Nanobody design against a PemK family transcriptional regulator

The surface this nanobody covers is mostly a set of β-strands with exposed aliphatic side chains, edged by loops, a few charged residues and a glutamine from a helix. It belongs to a PemK family transcriptional regulator from Bacillaceae. All structures and binding effects here are model predictions, and experiments might show otherwise.

Target sequence: MIKTVKRGEVYLANMDTDVQGVLIVQNNRGNLFSPTTIVLEIKDTKIDYFSLRTIDKSRLIKRVGQLSTYQMQQVSENMTAVILGVREPALV

Starting nanobody: EVQLVESGGGLVQPGGSLRLSCAASGRDVDVVYMGWYRQAPGKGRELVAGITSDGSYTGYADSVKGRFTISRDNAKNTLYLQMNSLRPEDTAVYYCAFLVVRLNELGTYFYRYWGQGTLVTVSS

This is the structural model for those sequences.
């Protein structure tokens, strides 16, 4: 069982219907103290900013990589626009 | 690019056994997970069993636990599904799939390669 995760890590996860890639986006204080974490699903070749999920860490199968600091800055900017509505994305 | 070919399907009586094989060919890629899926007539495709490329994790659908065993022969680059105590509800087209991951400066890429499927019919 995976017990420690960090923001920016990429995992394979059991999402009930299939095994999928997920990106850890929960802050590391939450990751340290919670049995759950917050992920964005990775569908095919891109992060799906509309698939924000809180999942139990027991769903995490294996760490397969980590995004760089620069990549995570872009993720945070996109989350701000898409999820928090600070700057709305293009309709398409 | 990876090409996957399933074999071993056929007609079998309830309670019987079959062993499916999935031969992989093509370029070496960063395969992280391999799985068997099935699709019964009129239903969606479902994950039956999966195994990580290093073998550290295996998972099974509840409907097949204790009856099916997934395994990999690294030397032959072949994925197997041993199916025992077969039931009529196991009748489906079975597909293997390999999940490849690539991480680069632009993002994370997950791509799933699929075989063409092999039919398993469980009927008296």
């Amino acid at each position: 069982m995976i017990k420690t995760v960090k923001r920016g890590e990429v995992y394979l996860a059991n999402m009930d219907t299939d095994v999928q890639g997920v990106l850890i986006v929960q802050n590391n204080r939450g990751n340290l103290f919670s049995p759950t974490t917050i992920v964005l699903e990775i569908k095919d070749t891109k992060i799906d900013y509309f698939s924000l999920r809180t999942i139990d860490k027991s769903r995490l199968i294996k760490r397969v990589g980590q995004l760089s600091t620069y990549q995570m800055q872009q993720v945070s900017e996109n989350m701000t626009a898409v999820i928090l509505g600070v700057r709305e994305p293009a309709l398409v | 690019e990876v090409q996957l070919v399933e074999s071993g399907g056929g007609l079998v009586q309830p309670g019987g056994s079959l062993r499916l094989s999935c031969a992989a060919s093509g370029r070496d890629v960063d395969v992280v997970y391999m799985g068997w899926y099935r699709q019964a007539p009129g239903k969606g495709r479902e994950l039956v069993a999966g195994i990580t490329s290093d073998g550290s994790y295996t998972g099974y659908a509840d409907s097949v636990k204790g009856r099916f065993t997934i395994s990999r022969d690294n030397a032959k680059n072949t994925l197997y599904l041993q199916m025992n105590s077969l039931r009529p509800e196991d009748t489906a087209v079975y597909y293997c799939a390999f999940l490849v991951v690539r991480l680069n400066e632009l993002g994370t890429y997950f791509y799933r390669y699929w075989g063409q499927g092999t039919l398993v019919t469980v009927s008296s």

Numbering runs sequentially along each chain, without an antibody scheme. At the start, the binder's CDR3 lies across target V10, L12, I42 and V64, while binder R112 and D54 form salt bridges with target D18 and K62, respectively. Each mutant is made from the incumbent, the best design so far, and its replacements carry forward only if it takes over.

1. F110M changes a CDR3 ring that rests against target V10, L12, G21, I42 and V64, with a backbone hydrogen bond to D44. This replacement is predicted to leave binding about as it is. Methionine keeps target G21 and V64 and pairs its backbone with T45, so a flexible hydrophobic chain seems an adequate substitute.

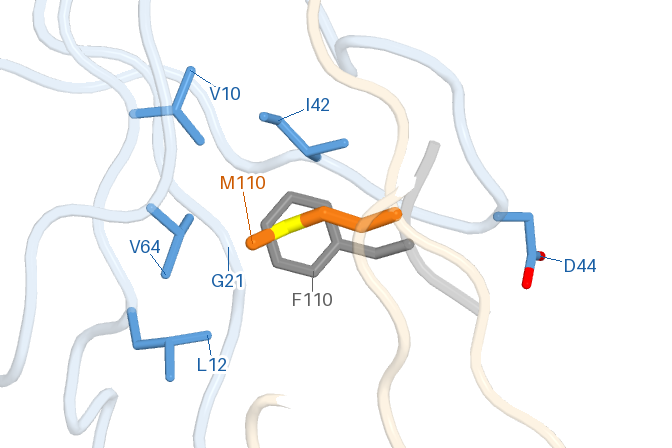
F110M, with the old side chain gray, the new one orange, and target V10, L12, G21, I42, D44 and V64 blue. The close-ups each come from a single predicted structure, whose polar contacts are dashed; a bond that most other predictions lack is treated as absent in the text.

2. T52Y enlarges a CDR2 residue that only grazes target L12 and I61. Against the incumbent, its predicted binding is judged far worse. The mutant cannot be placed reliably on the target; possibly there is no room for a ring here.

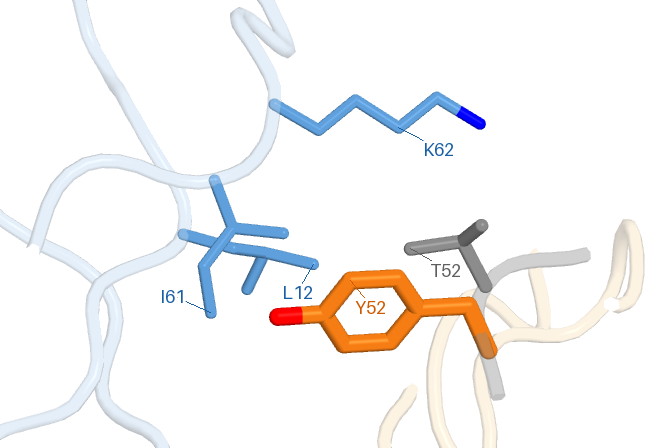
T52Y with target L12, I61 and K62.

3. N104S alters a CDR3 residue whose backbone hydrogen-bonds to target Q71. Relative to the incumbent, the modelled association is essentially unaltered. Serine keeps the bond, presumably because it needs only the main chain.

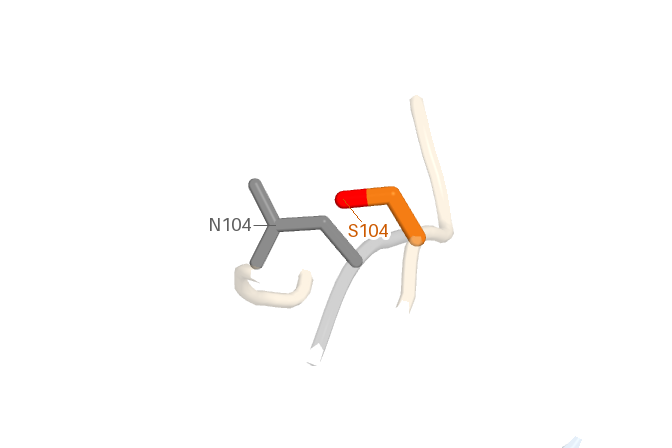
N104S, with no target residue near enough to be drawn.

4. E105S changes the next residue, also bonded through its backbone to target Q71. The replacement is expected to leave binding much as it is. Serine only brushes that glutamine, suggesting that neither the bond nor the charge contributes much.

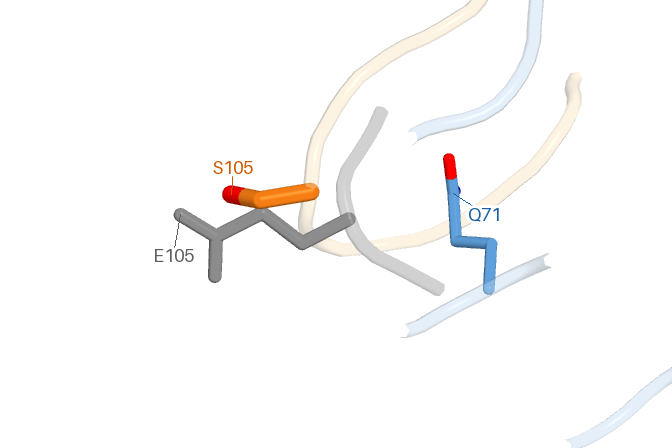
E105S with target Q71.

5. D54P replaces the CDR2 aspartate that pairs with target K62. Compared with the incumbent, its computed binding is worse. Proline makes no lasting contact, and a new hydrogen bond from the backbone of binder S53 to that lysine apparently cannot make up for the salt bridge.

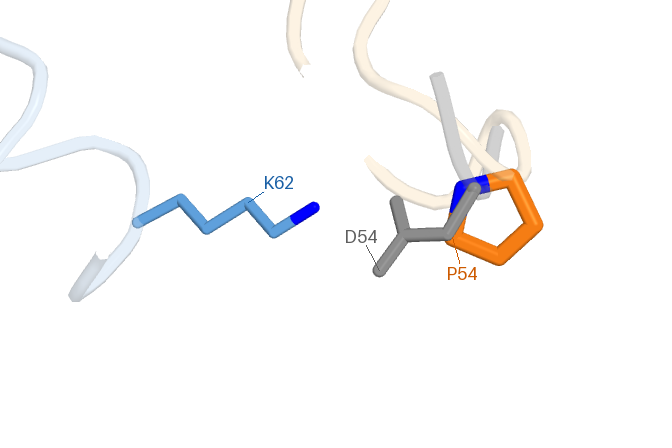
D54P with target K62.

6. D54W puts an indole in place of the same partner of target K62. Relative to the incumbent, it greatly weakens the predicted association. No dependable pose emerges, but losing the charge is a likely cost in both position 54 mutants, perhaps compounded here by bulk.

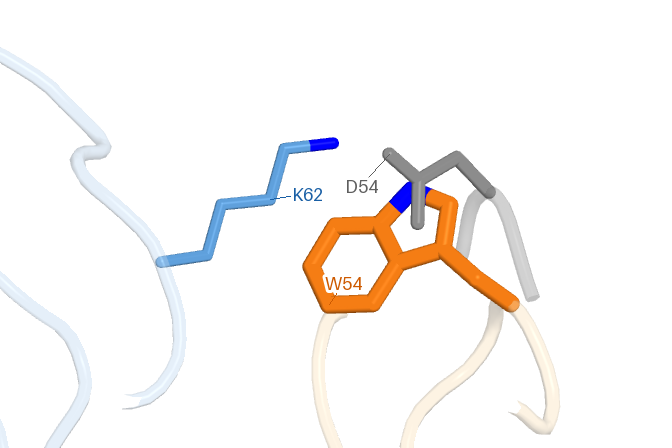
D54W with target K62.

7. V29S+L103Y+T108Y spans CDR1 and CDR3. Binder V29 has no stable contact, L103 lies against target G65, and T108 against target V10 and I42. Together the replacements are predicted to strengthen binding, and this mutant becomes the incumbent. Binder S29 stays out of contact, Y103 leans on and hydrogen-bonds to target Q71, and Y108 spreads over target V10, V64, G65, Q66 and L67, while binder V32 loses target V64. The broader coverage may explain the gain, though this mutant alone cannot apportion credit.

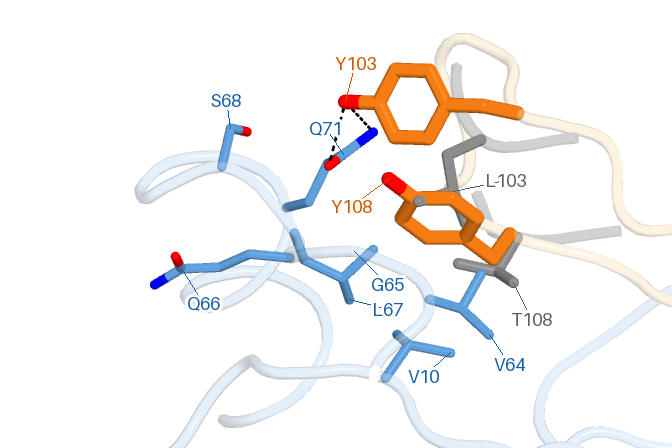
T108Y and L103Y with target V10, V64, G65, Q66, L67 and Q71.

8. F110W enlarges the ring that now touches target V10, L12, G21 and I42. Against the incumbent, its predicted binding is judged far worse. Tryptophan keeps the backbone bond to target D44 and trades V10 for V64. Binder Y33 gains target L12, but binder V32, N104 and Y108 lose target L12, Q71 and V64, respectively. The indole probably fits only by disturbing its neighbours.

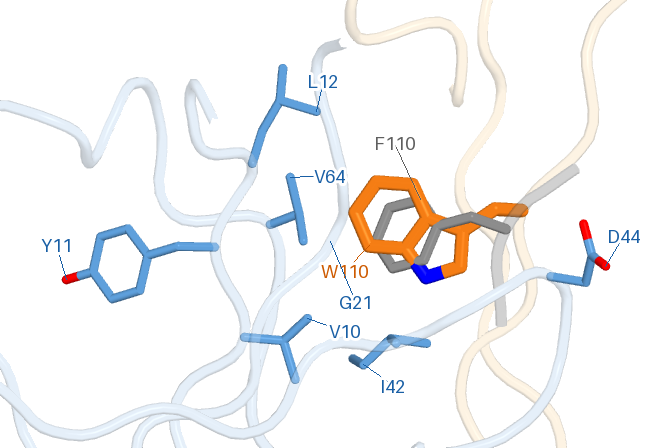
F110W with target V10, L12, G21, I42, D44 and V64.

9. Y108F+F110M+R112H alters the tyrosine covering target V10 and V64 through L67, the phenylalanine over target G21, and the arginine that holds target D18 and the V19 backbone. Relative to the incumbent, the modelled association weakens. Binder F108 touches target V10, I42 and L67, binder M110 touches target G21 and I42, and the histidine finds no steady partner. Several contacts with target Q71 also go. Since F110M was tolerated earlier, the lost salt bridge is a plausible cause, but it is not isolated.

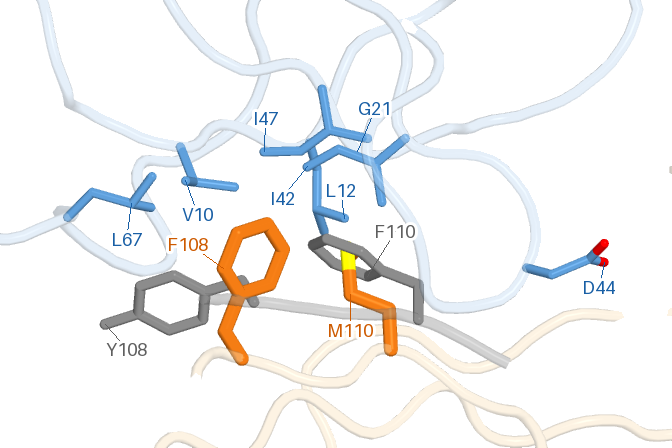
Y108F and F110M with target V10, L12, G21, I42, I47 and L67.

10. D28T+Y103F+N104D changes a CDR1 residue with no regular contact and both Y103 and N104, which hydrogen-bond to target Q71. The combination is predicted to leave binding about the same. Binder T28 and F103 make no persistent contact, D104 keeps the backbone bond, and framework L47 leaves target D18. The tyrosine's hold on the glutamine looks dispensable, unless the other replacements compensate.

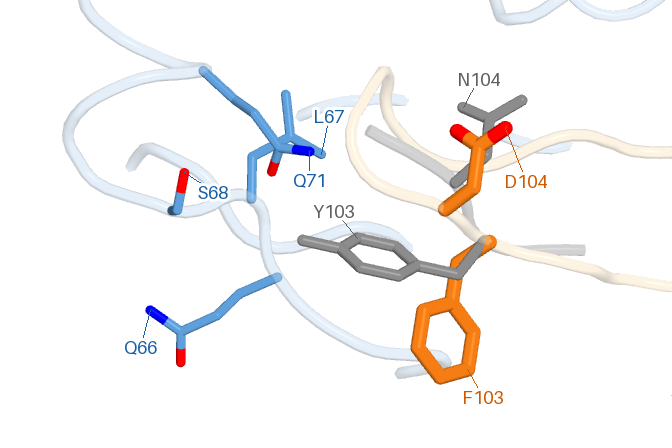
Y103F and N104D with target Q66, L67, S68 and Q71.

11. D54S+Y108D+F110E replaces the partner of target K62 and the aromatic residues around target V10. Compared with the incumbent, its computed binding is far worse. There is no trustworthy pose to inspect, but carboxylates on a nonpolar surface and a missing salt bridge could both be costly.

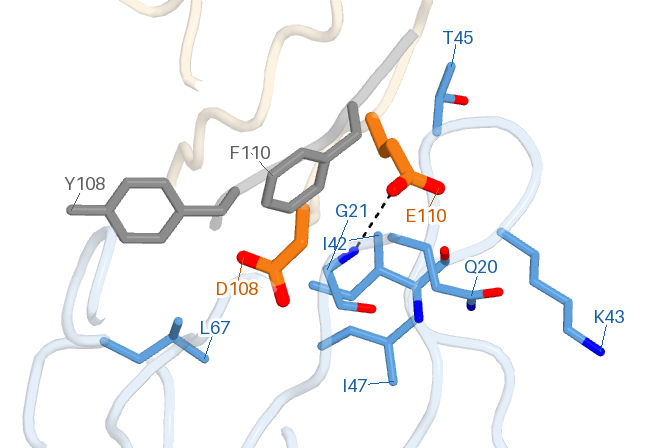
F110E and Y108D with target Q20, G21, I42, K43, T45, I47 and L67.

12. L99I+F110R+R112H lies wholly in CDR3. Binder L99 lightly touches target L12 and V19, F110 covers the patch around target G21, and R112 pairs with target D18. Relative to the incumbent, the predicted association is much weaker. The binder shifts, with R110 taking over target D18 and the V19 backbone, while I99 and H112 merely skim target V19 and D18, respectively. Despite new contacts from binder Y33 and L47, the salt bridge to target K62 breaks. Arginine seems to abandon the hydrophobic patch for a charged partner, though the individual effects cannot be separated.

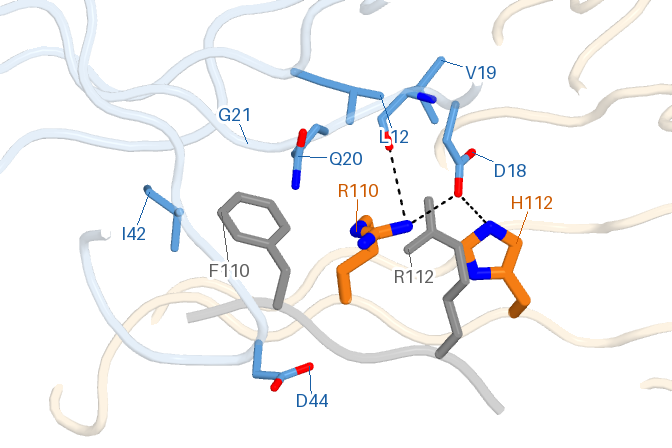
F110R and R112H with target L12, D18, V19, G21, I42 and D44.

13. L99A shortens that same leucine at the edge of target L12 and V19. This replacement is predicted to weaken binding greatly. Alanine makes no steady contact, binder Y108 loses target V64, and binder L47 gains a backbone bond to target T17. These small changes do not explain so large a loss; leucine may support the conformation of CDR3.

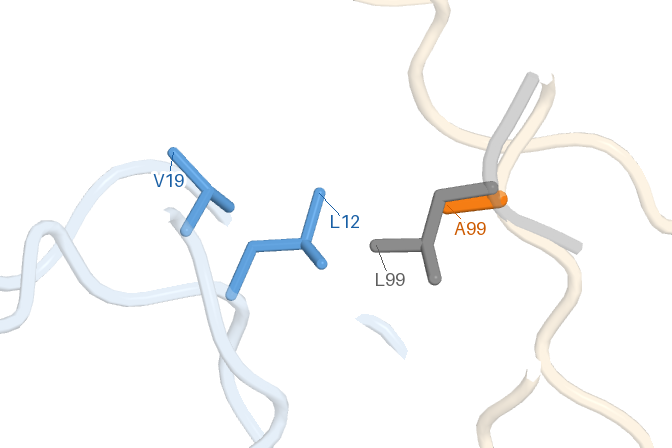
L99A with target L12 and V19.

14. V32A trims a CDR1 residue resting on target L12. Against the incumbent, its modelled binding is judged equivalent. Alanine still reaches that leucine, so a small side chain appears sufficient.

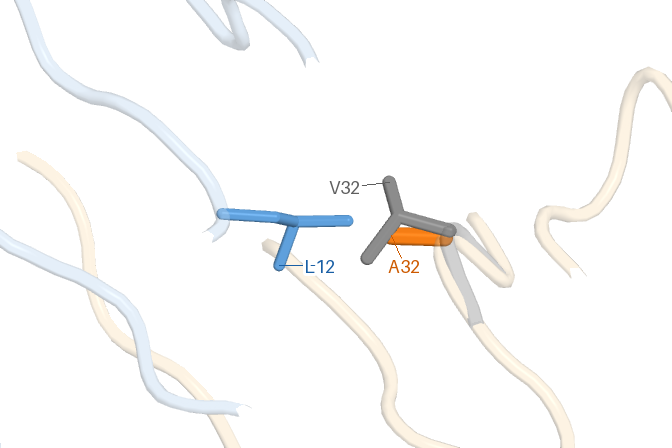
V32A with target L12.

15. Y108T restores the original threonine in place of the ring covering target V10 and V64 through L67. Relative to the incumbent, it weakens the predicted association. Threonine retains only target V10, binder Y103 moves from target Q71 to the V64 backbone, and binder V32 regains target V64. This reversion isolates a contribution from Y108, probably through burial of nonpolar surface.

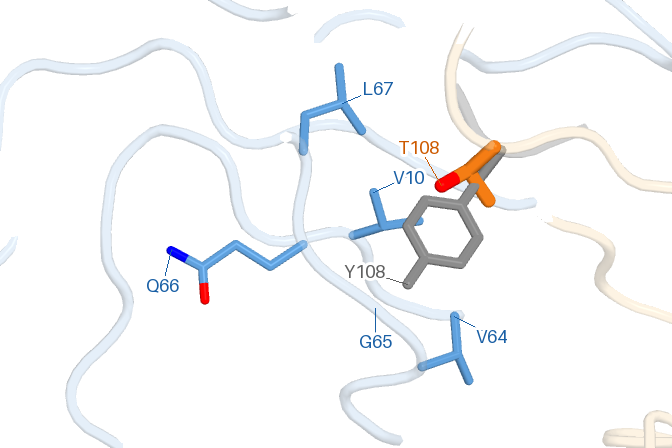
Y108T with target V10, V64, G65, Q66 and L67.

16. Y108V exchanges the same ring, over the same target residues, for valine. The replacement is predicted to strengthen binding, and the mutant becomes the incumbent. Valine nestles among target V10, I42, I47 and L67. Binder Y103 leaves target Q71 to hydrogen-bond with the V64 and G65 backbone, and binder V32 replaces V101 against target V64. Valine is shaped like threonine but has a methyl for the hydroxyl, so nonpolar character seems to matter more here than size.

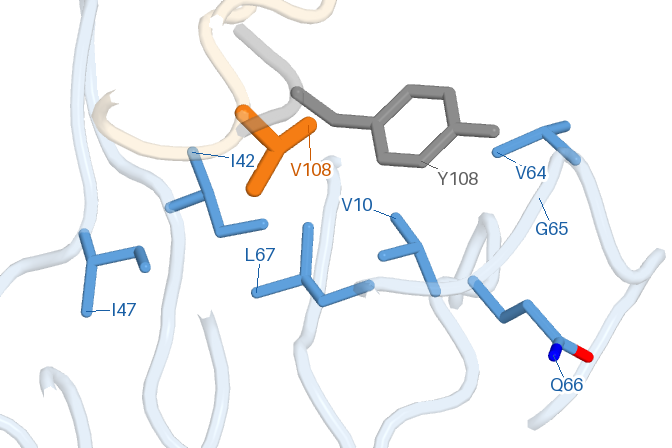
Y108V with target V10, I42, I47, V64 and L67.

17. V32L lengthens the CDR1 residue now touching target L12 and V64. Compared with the incumbent, its computed binding is worse. Leucine additionally reaches target K62, and binder F110 gains a backbone bond to target D44, but binder D54, Y103 and V108 lose their packing against target K62, L67 and I42, respectively. With alanine tolerated earlier, crowding is the likely explanation.

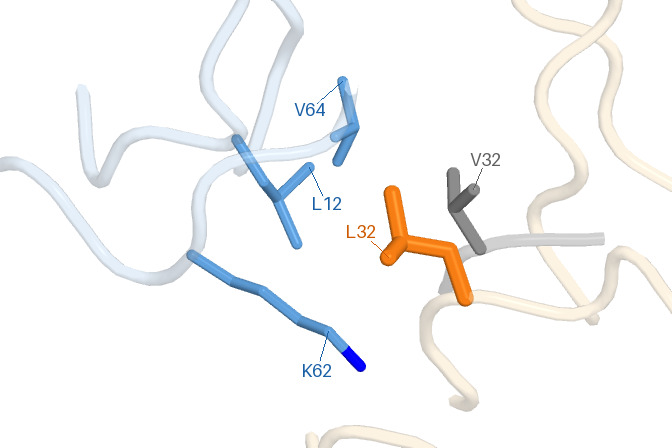
V32L with target L12, K62 and V64.

18. Y57F removes the hydroxyl from a CDR2 ring lying on target I61. Relative to the incumbent, the modelled association hardly changes. Phenylalanine keeps the contact, which suggests that the ring does the work.

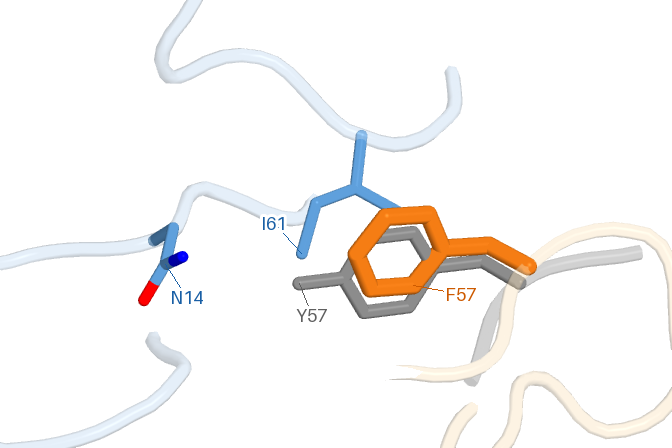
Y57F with target N14 and I61.

19. Y103F changes the tyrosine that now touches target L67 and hydrogen-bonds to the V64 and G65 backbone. This replacement is predicted to strengthen binding and is carried forward. Phenylalanine settles over target V10, V64, G65, Q66 and L67, although binder V108 loses target I42. This is the surface that binder Y108 occupied in mutant 10, where F103 found no partner. Shrinking residue 108 has probably freed it for the other ring.

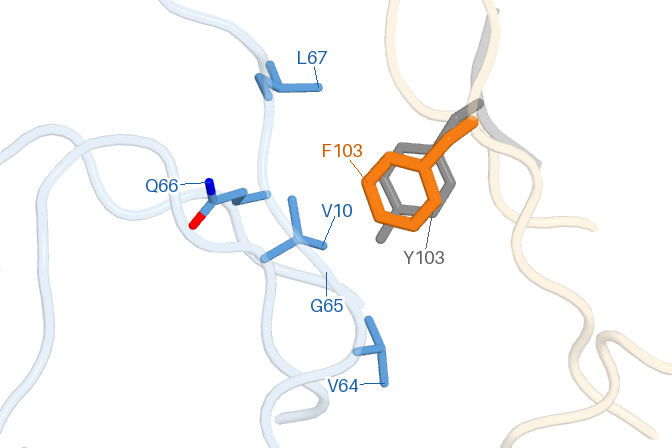
Y103F with target V10, V64, G65, Q66 and L67.

The best design overall is mutant 19, which carries V29S+L103F+T108V relative to the start. Its predicted binding is far better than the starting nanobody's, and its interface is modelled with confidence.

Final nanobody: EVQLVESGGGLVQPGGSLRLSCAASGRDSDVVYMGWYRQAPGKGRELVAGITSDGSYTGYADSVKGRFTISRDNAKNTLYLQMNSLRPEDTAVYYCAFLVVRFNELGVYFYRYWGQGTLVTVSS

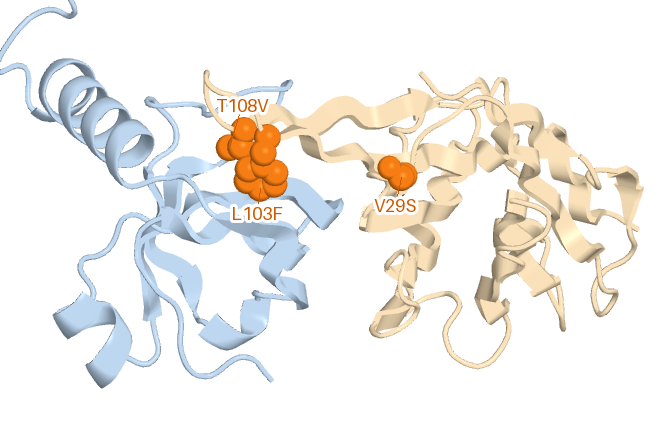
The final complex, with the target pale blue, the binder pale orange and side chains that differ from the start as orange spheres.

The predictions favor a binder that covers this target's hydrophobic strands with well-fitted nonpolar CDR3 side chains. That means valine at binder position 108, against target V10, I47 and L67, together with phenylalanine at 103, over target V64 through L67. Binder position 110 suits phenylalanine, with methionine tolerated in the starting design. Leucine is favored at binder 99 despite its slight contact, a small side chain at 32, and either tyrosine or phenylalanine at 57. Binder positions 104 and 105 meet target Q71 through the backbone and tolerate serine, while S29 has no demonstrated role.

Around this core, the predictions favor keeping binder D54 opposite target K62 and, on evidence from combined replacements only, binder R112 opposite target D18. They argue against added bulk at binder positions 32, 52 and 110, proline or tryptophan at 54, alanine at 99, threonine at 108, and probably any charge at 108 or 110.